# Side-chain requirements of a minibinder for a Geoalkalibacter lipoprotein

Target, a lipoprotein from Geoalkalibacter: MKKSCLLLVLAFFTLSLACTERQDVAPEQVLEETENIRQVAMFEDQQGSRIVAFEFAPGVSAEKIRDHAESLRHVEGRLLGAYFFEEGSRSIPPNILRRSLAIMNAVDLLYDTPEVDKWHFAFMRPFAGESRFVDCVENPQDALCRKGD

Starting minibinder, 93 residues: GRSFAEILAAVLRKMKEKKLEVLDHPKEFIKILKEEIGGDASNKEVVEFLRKNMKGVTLDDFRKQMHSKGVKDDEMILHGFNALKTFYLENKN

Predicted complex (target, then binder):
């Protein structure tokens, strides 16, 4: 829970005069979820490229997953990778993605961590070109899907 | 052999010489990279090259490397970095 005006204190001139601004605590990540599609992990680099993991409830249609993916915020010219796990899967733990130093590390953790199950859908907005949405159950050999051992 | 920074700087210089923006021509960027690595490097060889050399590399790290090799166009450097990240994701598997 954060507060505003009470933080005013402040020292120097930076406390501006009459009232203070709260120290800008890095806010919790803005979640991009719905009732049936929960965001469970995210890494975003300083340029706005990101890898995001979701879990979805039983019965959610592929069309709903695609619509959710296409609605995710993005910056043109940046990479977005979104990965959708069935509820109850061993998706990537939230703190593992937050420990990534760079997008390639986050990608490696997603693809190479043995405790992460295969995701059902993947969505990518590439640096340039068209986005792709893949059903990894139907197309398990797609590059956006985690191949079996 | 040439270092990662030398190879990528050469790629970016060639894009600039051809007056090709990386944002508009990501496939040409990768083609030139393949040529610079080994003349006809495969996608798998490019992925391995990136895995060995870009693990843990941030944009700030990459920019410093490019600046150290005389490439100063920060927008081109950013787009090159993003093209490498995208290629890695598309081809890692």
């Amino acid at each position: 829970m954060k507060k505003s005006c009470l933080l005013l204190v402040l020292a120097f001139f930076t406390l501006s005069l009459a009232c203070t601004e709260r120290q800008d605590v890095a806010p919790e990540q803005v979640l991009e979820e719905t009732e049936n599609i929960r965001q469970v992990a995210m890494f975003e680099d300083q340029q706005g490229s990101r890898i995001v993991a979701f879990e979805f409830a039983p019965g959610v249609s592929a069309e709903k997953i695609r619509d959710h993916a296409e609605s995710l915020r993005h910056v043109e010219g940046r990479l977005l990778g979104a990965y959708f796990f069935e509820e109850g899967s061993r998706s990537i733990p939230p703190n593992i993605l937050r420990r990534s130093l760079a997008i390639m590390n986050a990608v490696d953790l997603l693809y190479d961590t043995p405790e992460v199950d295969k995701w059902h859908f993947a969505f990518m907005r590439p640096f340039a070109g068209e986005s792709r949405f893949v059903d990894c159950v139907e197309n398990p050999q797609d590059a956006l899907c985690r191949k079996g051992d | 052999g040439r270092s990662f920074a030398e190879i990528l700087a050469a790629v970016l210089r060639k894009m600039k010489e051809k007056k090709l923006e990386v944002l508009d021509h990501p496939k040409e960027f990768i083609k030139i990279l393949k040529e610079e690595i080994g003349g006809d490097a495969s996608n798998k060889e490019v992925v391995e090259f990136l895995r060995k050399n870009m693990k843990g590399v941030t944009l700030d790290d990459f920019r410093k490397q490019m600046h150290s090799k005389g490439v100063k166009d920060d927008e081109m450097i950013l787009h090159g970095f993003n093209a490498l990240k995208t290629f890695y994701l598309e081809n890692k598997n």

The target site comprised a nonpolar patch (Leu79, Ile103, Val107 and Met124), a loop bearing Phe127, and a helix face running from Met104 to Asp108, Tyr111 and Asp112. The binder met it mainly through its fifth helix and C-terminal tail, assisted by two loops. All structures and effects described here came from computation, and none from experiment. Each round mutated the best binder so far, termed the parent sequence.

## The fifth helix and tail

Round 1 examined Thr86→Ile, and the result was a loss of predicted binding. Threonine had rested against target Pro126 and Phe127 and hydrogen-bonded to the Phe127 backbone. Isoleucine kept that packing and reached target Leu79, but lost the bond, suggesting that the hydroxyl was worth more than added nonpolar surface.

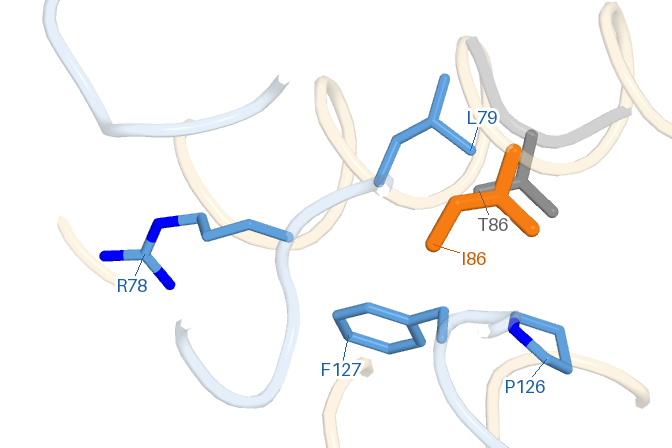
Thr86→Ile beside target Leu79, Pro126 and Phe127, with the old side chain gray, the new one orange and target residues blue. Dashes in these pictures mark polar contacts in a single prediction; the text goes by what most predictions agree on, which may be fewer bonds.

In round 2, introducing Leu89→Gln greatly lowered predicted affinity. Leucine had lain against target Leu79, Val107 and Met124, whereas the variant could not be placed reliably. An amide was probably costly to bury among side chains unable to satisfy its hydrogen bonds.

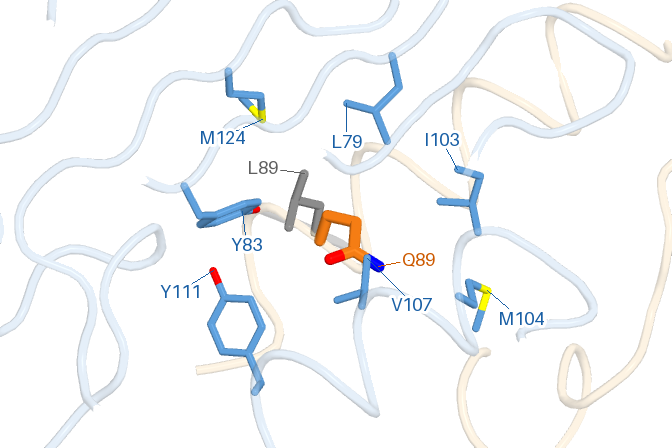
Leu89→Gln, overlaid on the parent pose, with target Leu79, Val107 and Met124.

Under Asn93→Ile, in round 3, the modelled interface became weaker. The terminal asparagine had touched target Tyr111, Ala143 and Lys147 and formed hydrogen bonds with Cys145 and Lys147. No dependable complex emerged, but isoleucine's inability to bond to the Cys145 backbone through its side chain offered one explanation.

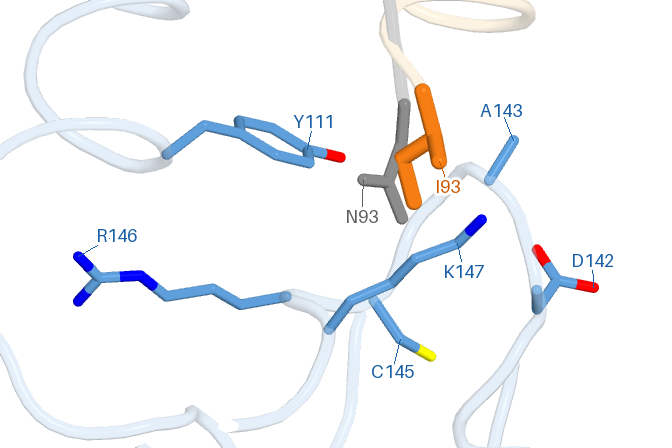
Asn93→Ile near target Tyr111, Ala143, Cys145 and Lys147.

## The flanking loops and adjoining helices

Judged against the parent sequence, round 4's Val22→Ile, Pro26→Val and Met54→Asp conferred no appreciable change in predicted binding. Ile22 and Asp54 only grazed their predecessors' partners, target Phe127 and Met104, while position 26 moved from target Ala128 to Phe127. Binder Gly56 also lost its hydrogen bond to target Asn105. These contacts seemed dispensable or compensated for, and the mutations were not retained.

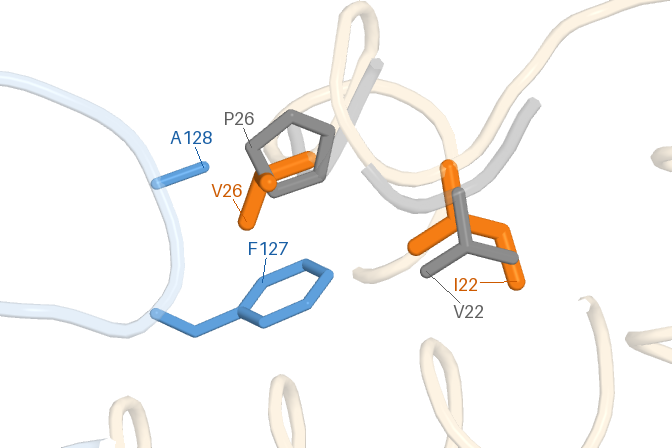
Pro26→Val and Val22→Ile beside target Phe127 and Ala128.

In round 5, Leu23→Ala with Glu90→Trp was estimated to diminish binding severely, leaving no credible bound arrangement. The original residues had contacted target Phe127 and Met124, respectively. Alanine may have removed useful packing, or the bulky indole may have crowded the interface.

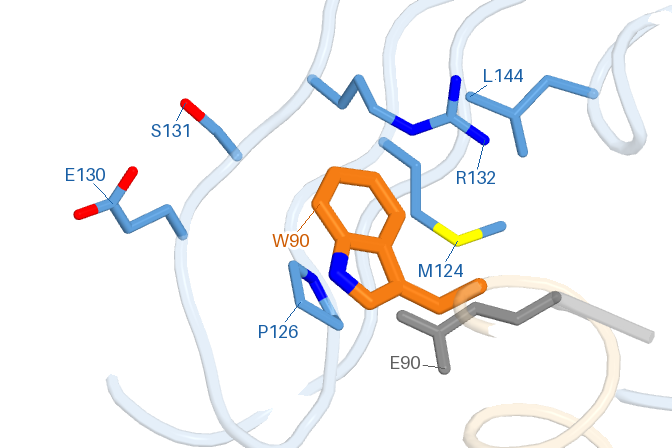
Glu90→Trp near target Met124, Pro126 and Arg132.

Round 6 examined Tyr88→Leu with Asn93→Phe and returned a large predicted loss. Tyrosine had covered target Met104, Val107 and Asp108, hydrogen-bonding to the last. Both mutations removed hydrogen-bonding groups, although without a trustworthy structure neither could be singled out.

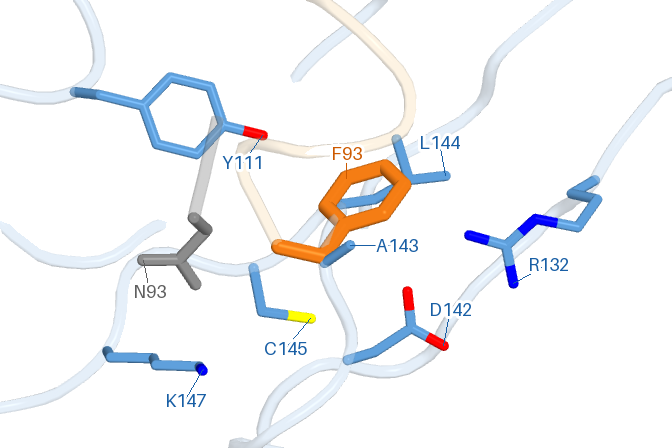
Asn93→Phe, overlaid on the parent pose, with target Tyr111, Cys145 and Lys147.

Introducing Leu23→Val, Met54→Ile and Asn82→Leu in round 7 sharply lowered expected affinity, and the binder's placement became uncertain. Binder Asn82 had touched target Phe127 and hydrogen-bonded to the Gly77 backbone, which a leucine side chain could not do. The two β-branched replacements may also have disturbed packing against target Phe127 and Met104.

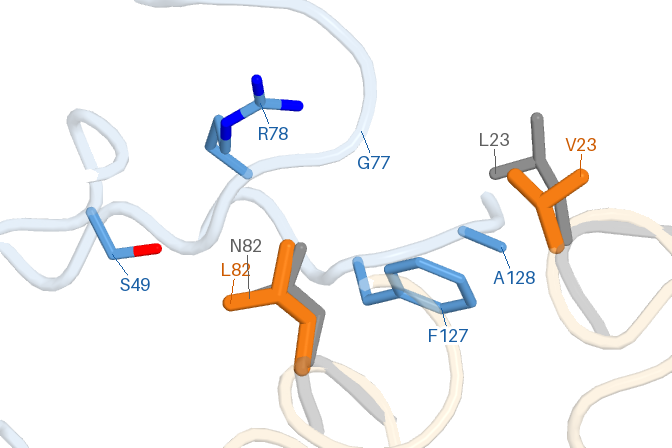
Asn82→Leu and Leu23→Val, overlaid on the parent pose, with target Gly77 and Phe127.

Under Leu50→Gly, Leu59→Ile and Tyr88→Phe, in round 8, the computed interface became much weaker and lacked a well-defined geometry. Phenylalanine had no hydroxyl for target Asp108, and Leu59 had contacted target Gln47. Leu50 had scarcely reached target Met104, but glycine could have destabilized the binder's third helix.

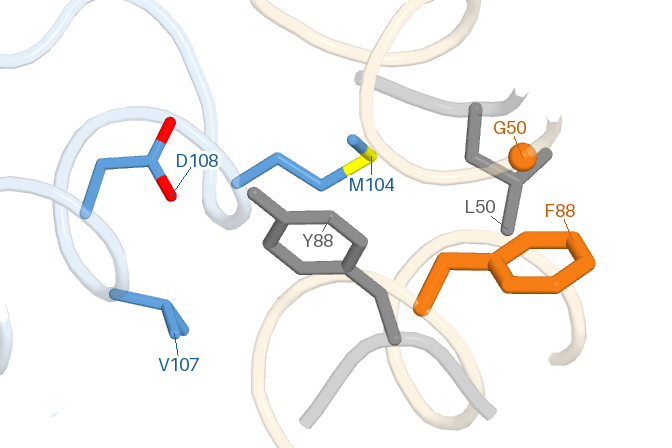
Tyr88→Phe and Leu50→Gly, overlaid on the parent pose, with target Met104, Val107 and Asp108.

Judged against the still unchanged parent sequence, Gly56→Asn in round 9 conferred improved predicted binding and was carried forward. A backbone hydrogen bond to target Asn105 gave way to packing against Leu101. Neighbouring binder Lys55 now met target Asn105 and formed a salt bridge with Asp108, although binder Asn93 left target Ala143. The gain plausibly reflected a resettling of the loop.

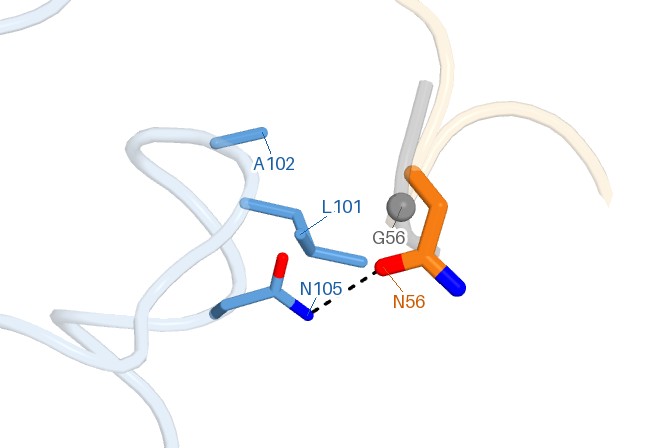
Gly56→Asn beside target Leu101, Ala102 and Asn105.

In round 10, Lys55→Ala with Thr86→Ser was estimated to boost binding, and both entered the parent sequence. Alanine gave up the new salt bridge and made only glancing contacts. Serine kept the hydrogen bond to the target Phe127 backbone and leaned on that residue instead of Pro126. This agreed with a preference for a hydroxyl at 86, but the contacts did not clearly explain the gain.

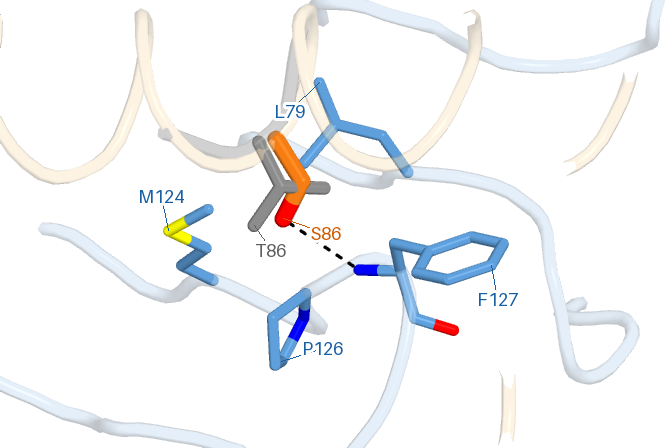
Thr86→Ser beside target Pro126 and Phe127.

## The central patch and its rim

Round 11 examined Ala83→Glu, Leu89→Lys and Asn93→Gly, and the result was a steep fall in predicted binding. No reliable complex was obtained. In the parent geometry, glutamate would have faced target Phe127 and lysine the nonpolar patch, while glycine removed the terminal side-chain contacts. Buried charge was a likely contributor.

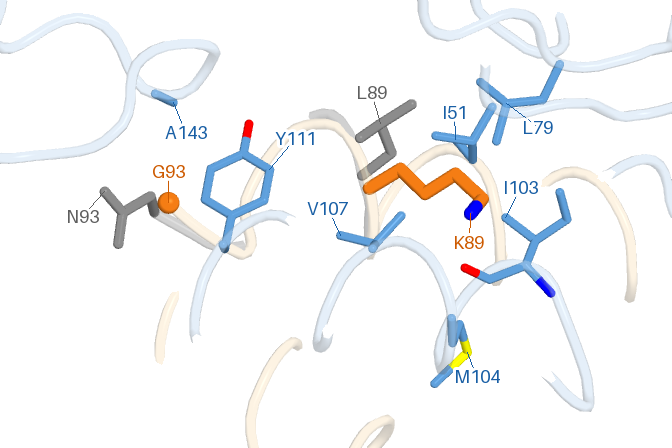
Leu89→Lys and Asn93→Gly, overlaid on the parent pose, with target Leu79, Val107, Tyr111 and Ala143.

Introducing Ala55→Leu, Asn82→Leu and Leu89→Ala in round 12 greatly reduced computed affinity and left the binding mode unresolved. Ala55 had hardly engaged the target, so suspicion fell more on losing the hydrogen bond to target Gly77 and on leaving the nonpolar patch underfilled.

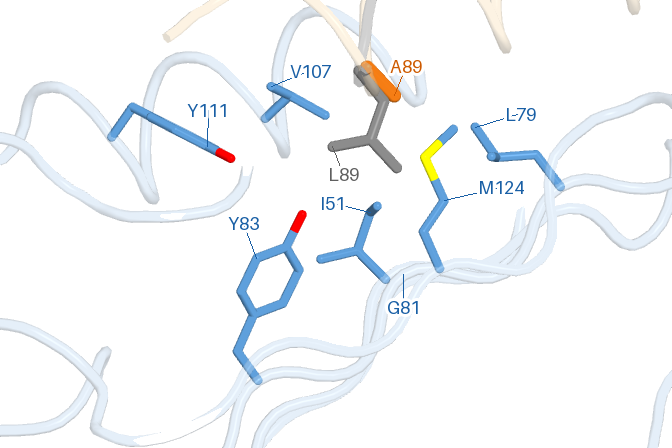
Leu89→Ala, overlaid on the parent pose, with target Leu79, Val107 and Met124.

Under Leu50→Met, in round 13, the modelled interface became neither stronger nor weaker. The longer side chain settled against target Met104, which leucine had only brushed. This contact apparently added little, and the parent sequence stood.

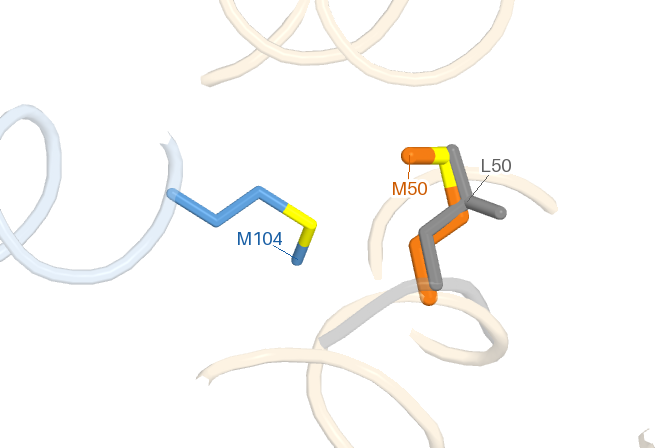
Leu50→Met beside target Met104.

Judged against the parent sequence, round 14's Leu50→Glu, Ser86→Glu and Tyr88→Met conferred greatly diminished predicted binding, with no convincing placement. The hydroxyls that had bonded to target Phe127 and Asp108 both disappeared, and added negative charge may have suited this aspartate-bordered site poorly.

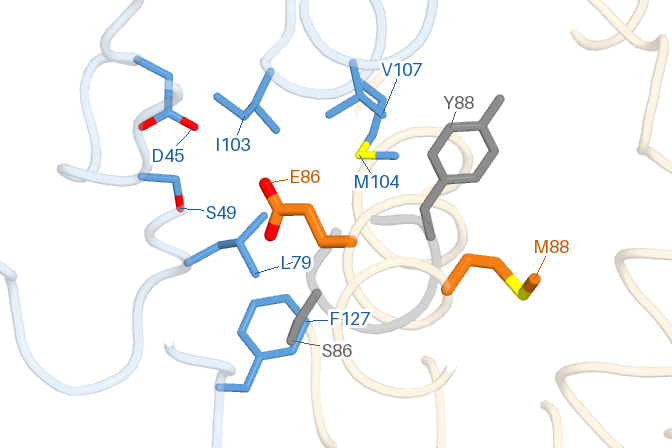
Ser86→Glu and Tyr88→Met with target Asp45, Met104, Val107 and Phe127.

In round 15, Leu23→Gln with Leu59→Ser was estimated to leave binding about the same, and neither was kept. The polar replacements still contacted target Phe127 and Gln47, respectively, while binder Leu78 gained contact with Gln47 and binder Leu89 with target Tyr111. Neither mutated position appeared to require leucine.

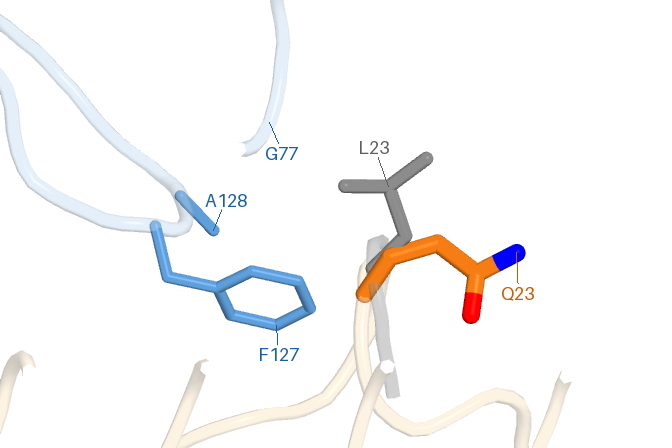
Leu23→Gln beside target Gly77, Phe127 and Ala128.

Round 16 examined Ala55→Lys, Lys69→Gln and Lys85→Phe, and the result was a predicted gain that brought all three into the parent sequence. Lys85 had formed a salt bridge with target Asp45, hydrogen-bonded to Gln47 and touched Ile103. Phenylalanine instead nestled among target Leu79, Ile103, Val107, Met124 and Phe127, surroundings well suited to an aromatic ring. Restored Lys55 bonded to target Asn105 and Asp108, whereas Gln69 made no persistent contact.

The binder also shifted, moving its Leu23 from target Phe127 to Ala128 and its Leu59 from target Gln47 to Arg78. Burial of Phe85 was an attractive explanation for the gain, although it was not tested alone.

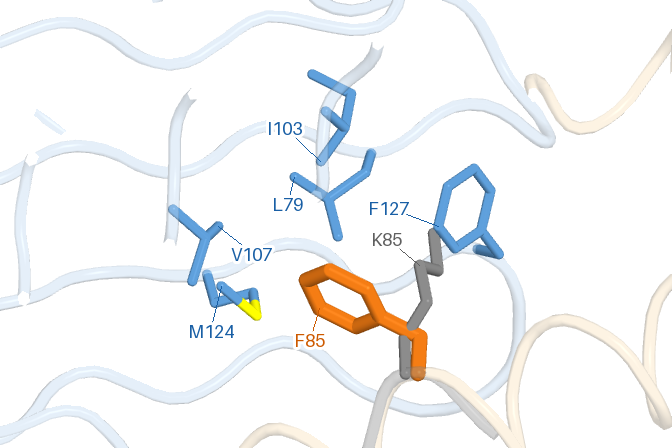
Lys85→Phe among target Leu79, Ile103, Val107, Met124 and Phe127, with the old binder overlaid on the new pose.

Introducing Lys31→Glu and Phe85→Thr in round 17 lowered predicted affinity. Position 31 had no lasting target contact in either form. Threonine reached only target Ile103 and Met104, and the binder shifted again, returning its Val22 and Leu23 to target Phe127. This supported the value of a large nonpolar residue at 85, without excluding an effect of the charge reversal.

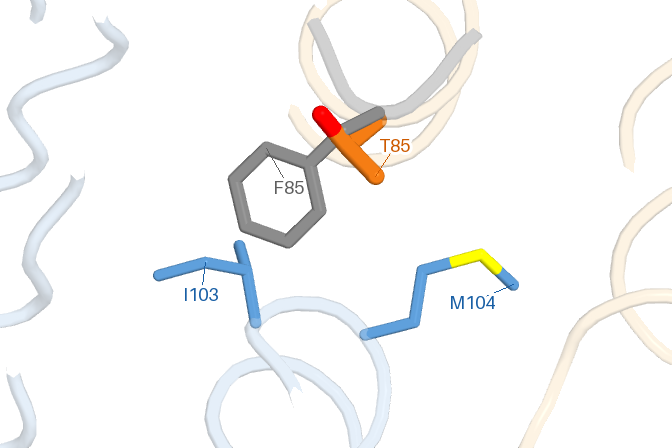
Phe85→Thr beside target Ile103 and Met104, with the old binder overlaid on the new pose.

Under Glu90→Ala and Lys92→Leu, in round 18, the computed interface became far weaker. Alanine largely withdrew from target Ala143, and position 92 traded salt bridges with target Asp108 and Asp112 for packing against Tyr111. Binder Arg51 took over both aspartates, but contacts with target Ala128, Gln47 and Arg78 were lost. Lys92 may therefore have helped orient the binder.

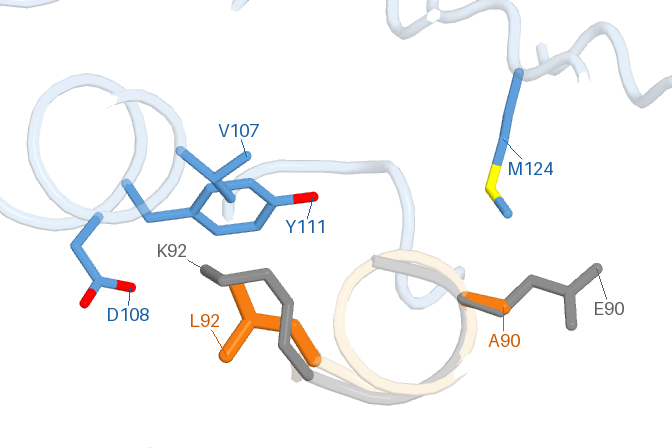
Lys92→Leu and Glu90→Ala with target Asp108, Tyr111 and Met124, the old binder overlaid on the new pose.

## The interface as a whole

The best design arose in round 16 and was predicted to bind far better than the start. It carried Gly56→Asn, Lys69→Gln, Lys85→Phe and Thr86→Ser, position 55 having returned to lysine.

Final sequence: GRSFAEILAAVLRKMKEKKLEVLDHPKEFIKILKEEIGGDASNKEVVEFLRKNMKNVTLDDFRKQMHSQGVKDDEMILHGFNALFSFYLENKN

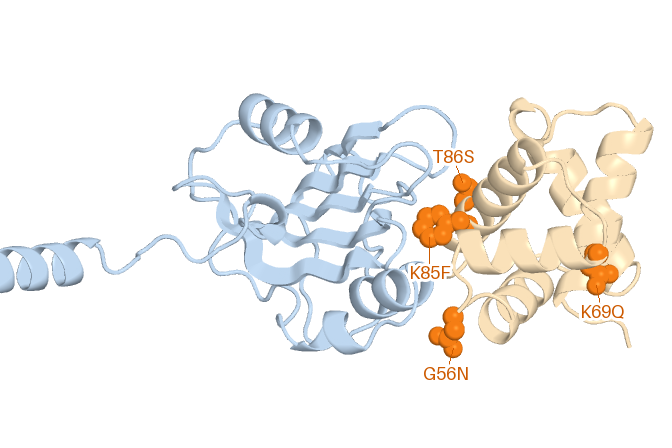
The final complex, with the target pale blue, the binder pale orange and side chains differing from the start as orange spheres.

The predictions favored an interface carried by the binder's fifth helix, with large nonpolar residues, Phe85 and Leu89, against the target's hydrophobic surface. Around these they favored a small hydroxyl-bearing residue at binder position 86 and asparagine at 56. Combined mutations gave less direct support to binder Asn82 for bonding to the target backbone, and to binder Tyr88 and Lys92 opposite the target's helix aspartates. Binder Asn93 mattered early but was not among the final contacts, while positions 22, 23, 26, 50, 54 and 59 tolerated some substitutions.

The clearest changes to avoid, on these predictions, were glutamine at 89 and isoleucine at 86 or 93. Designs that shrank 85 or 89, placed charge at 83, 86 or 89, or removed the polar groups of 82, 88 or 92 were also disfavored, though always in the company of other mutations.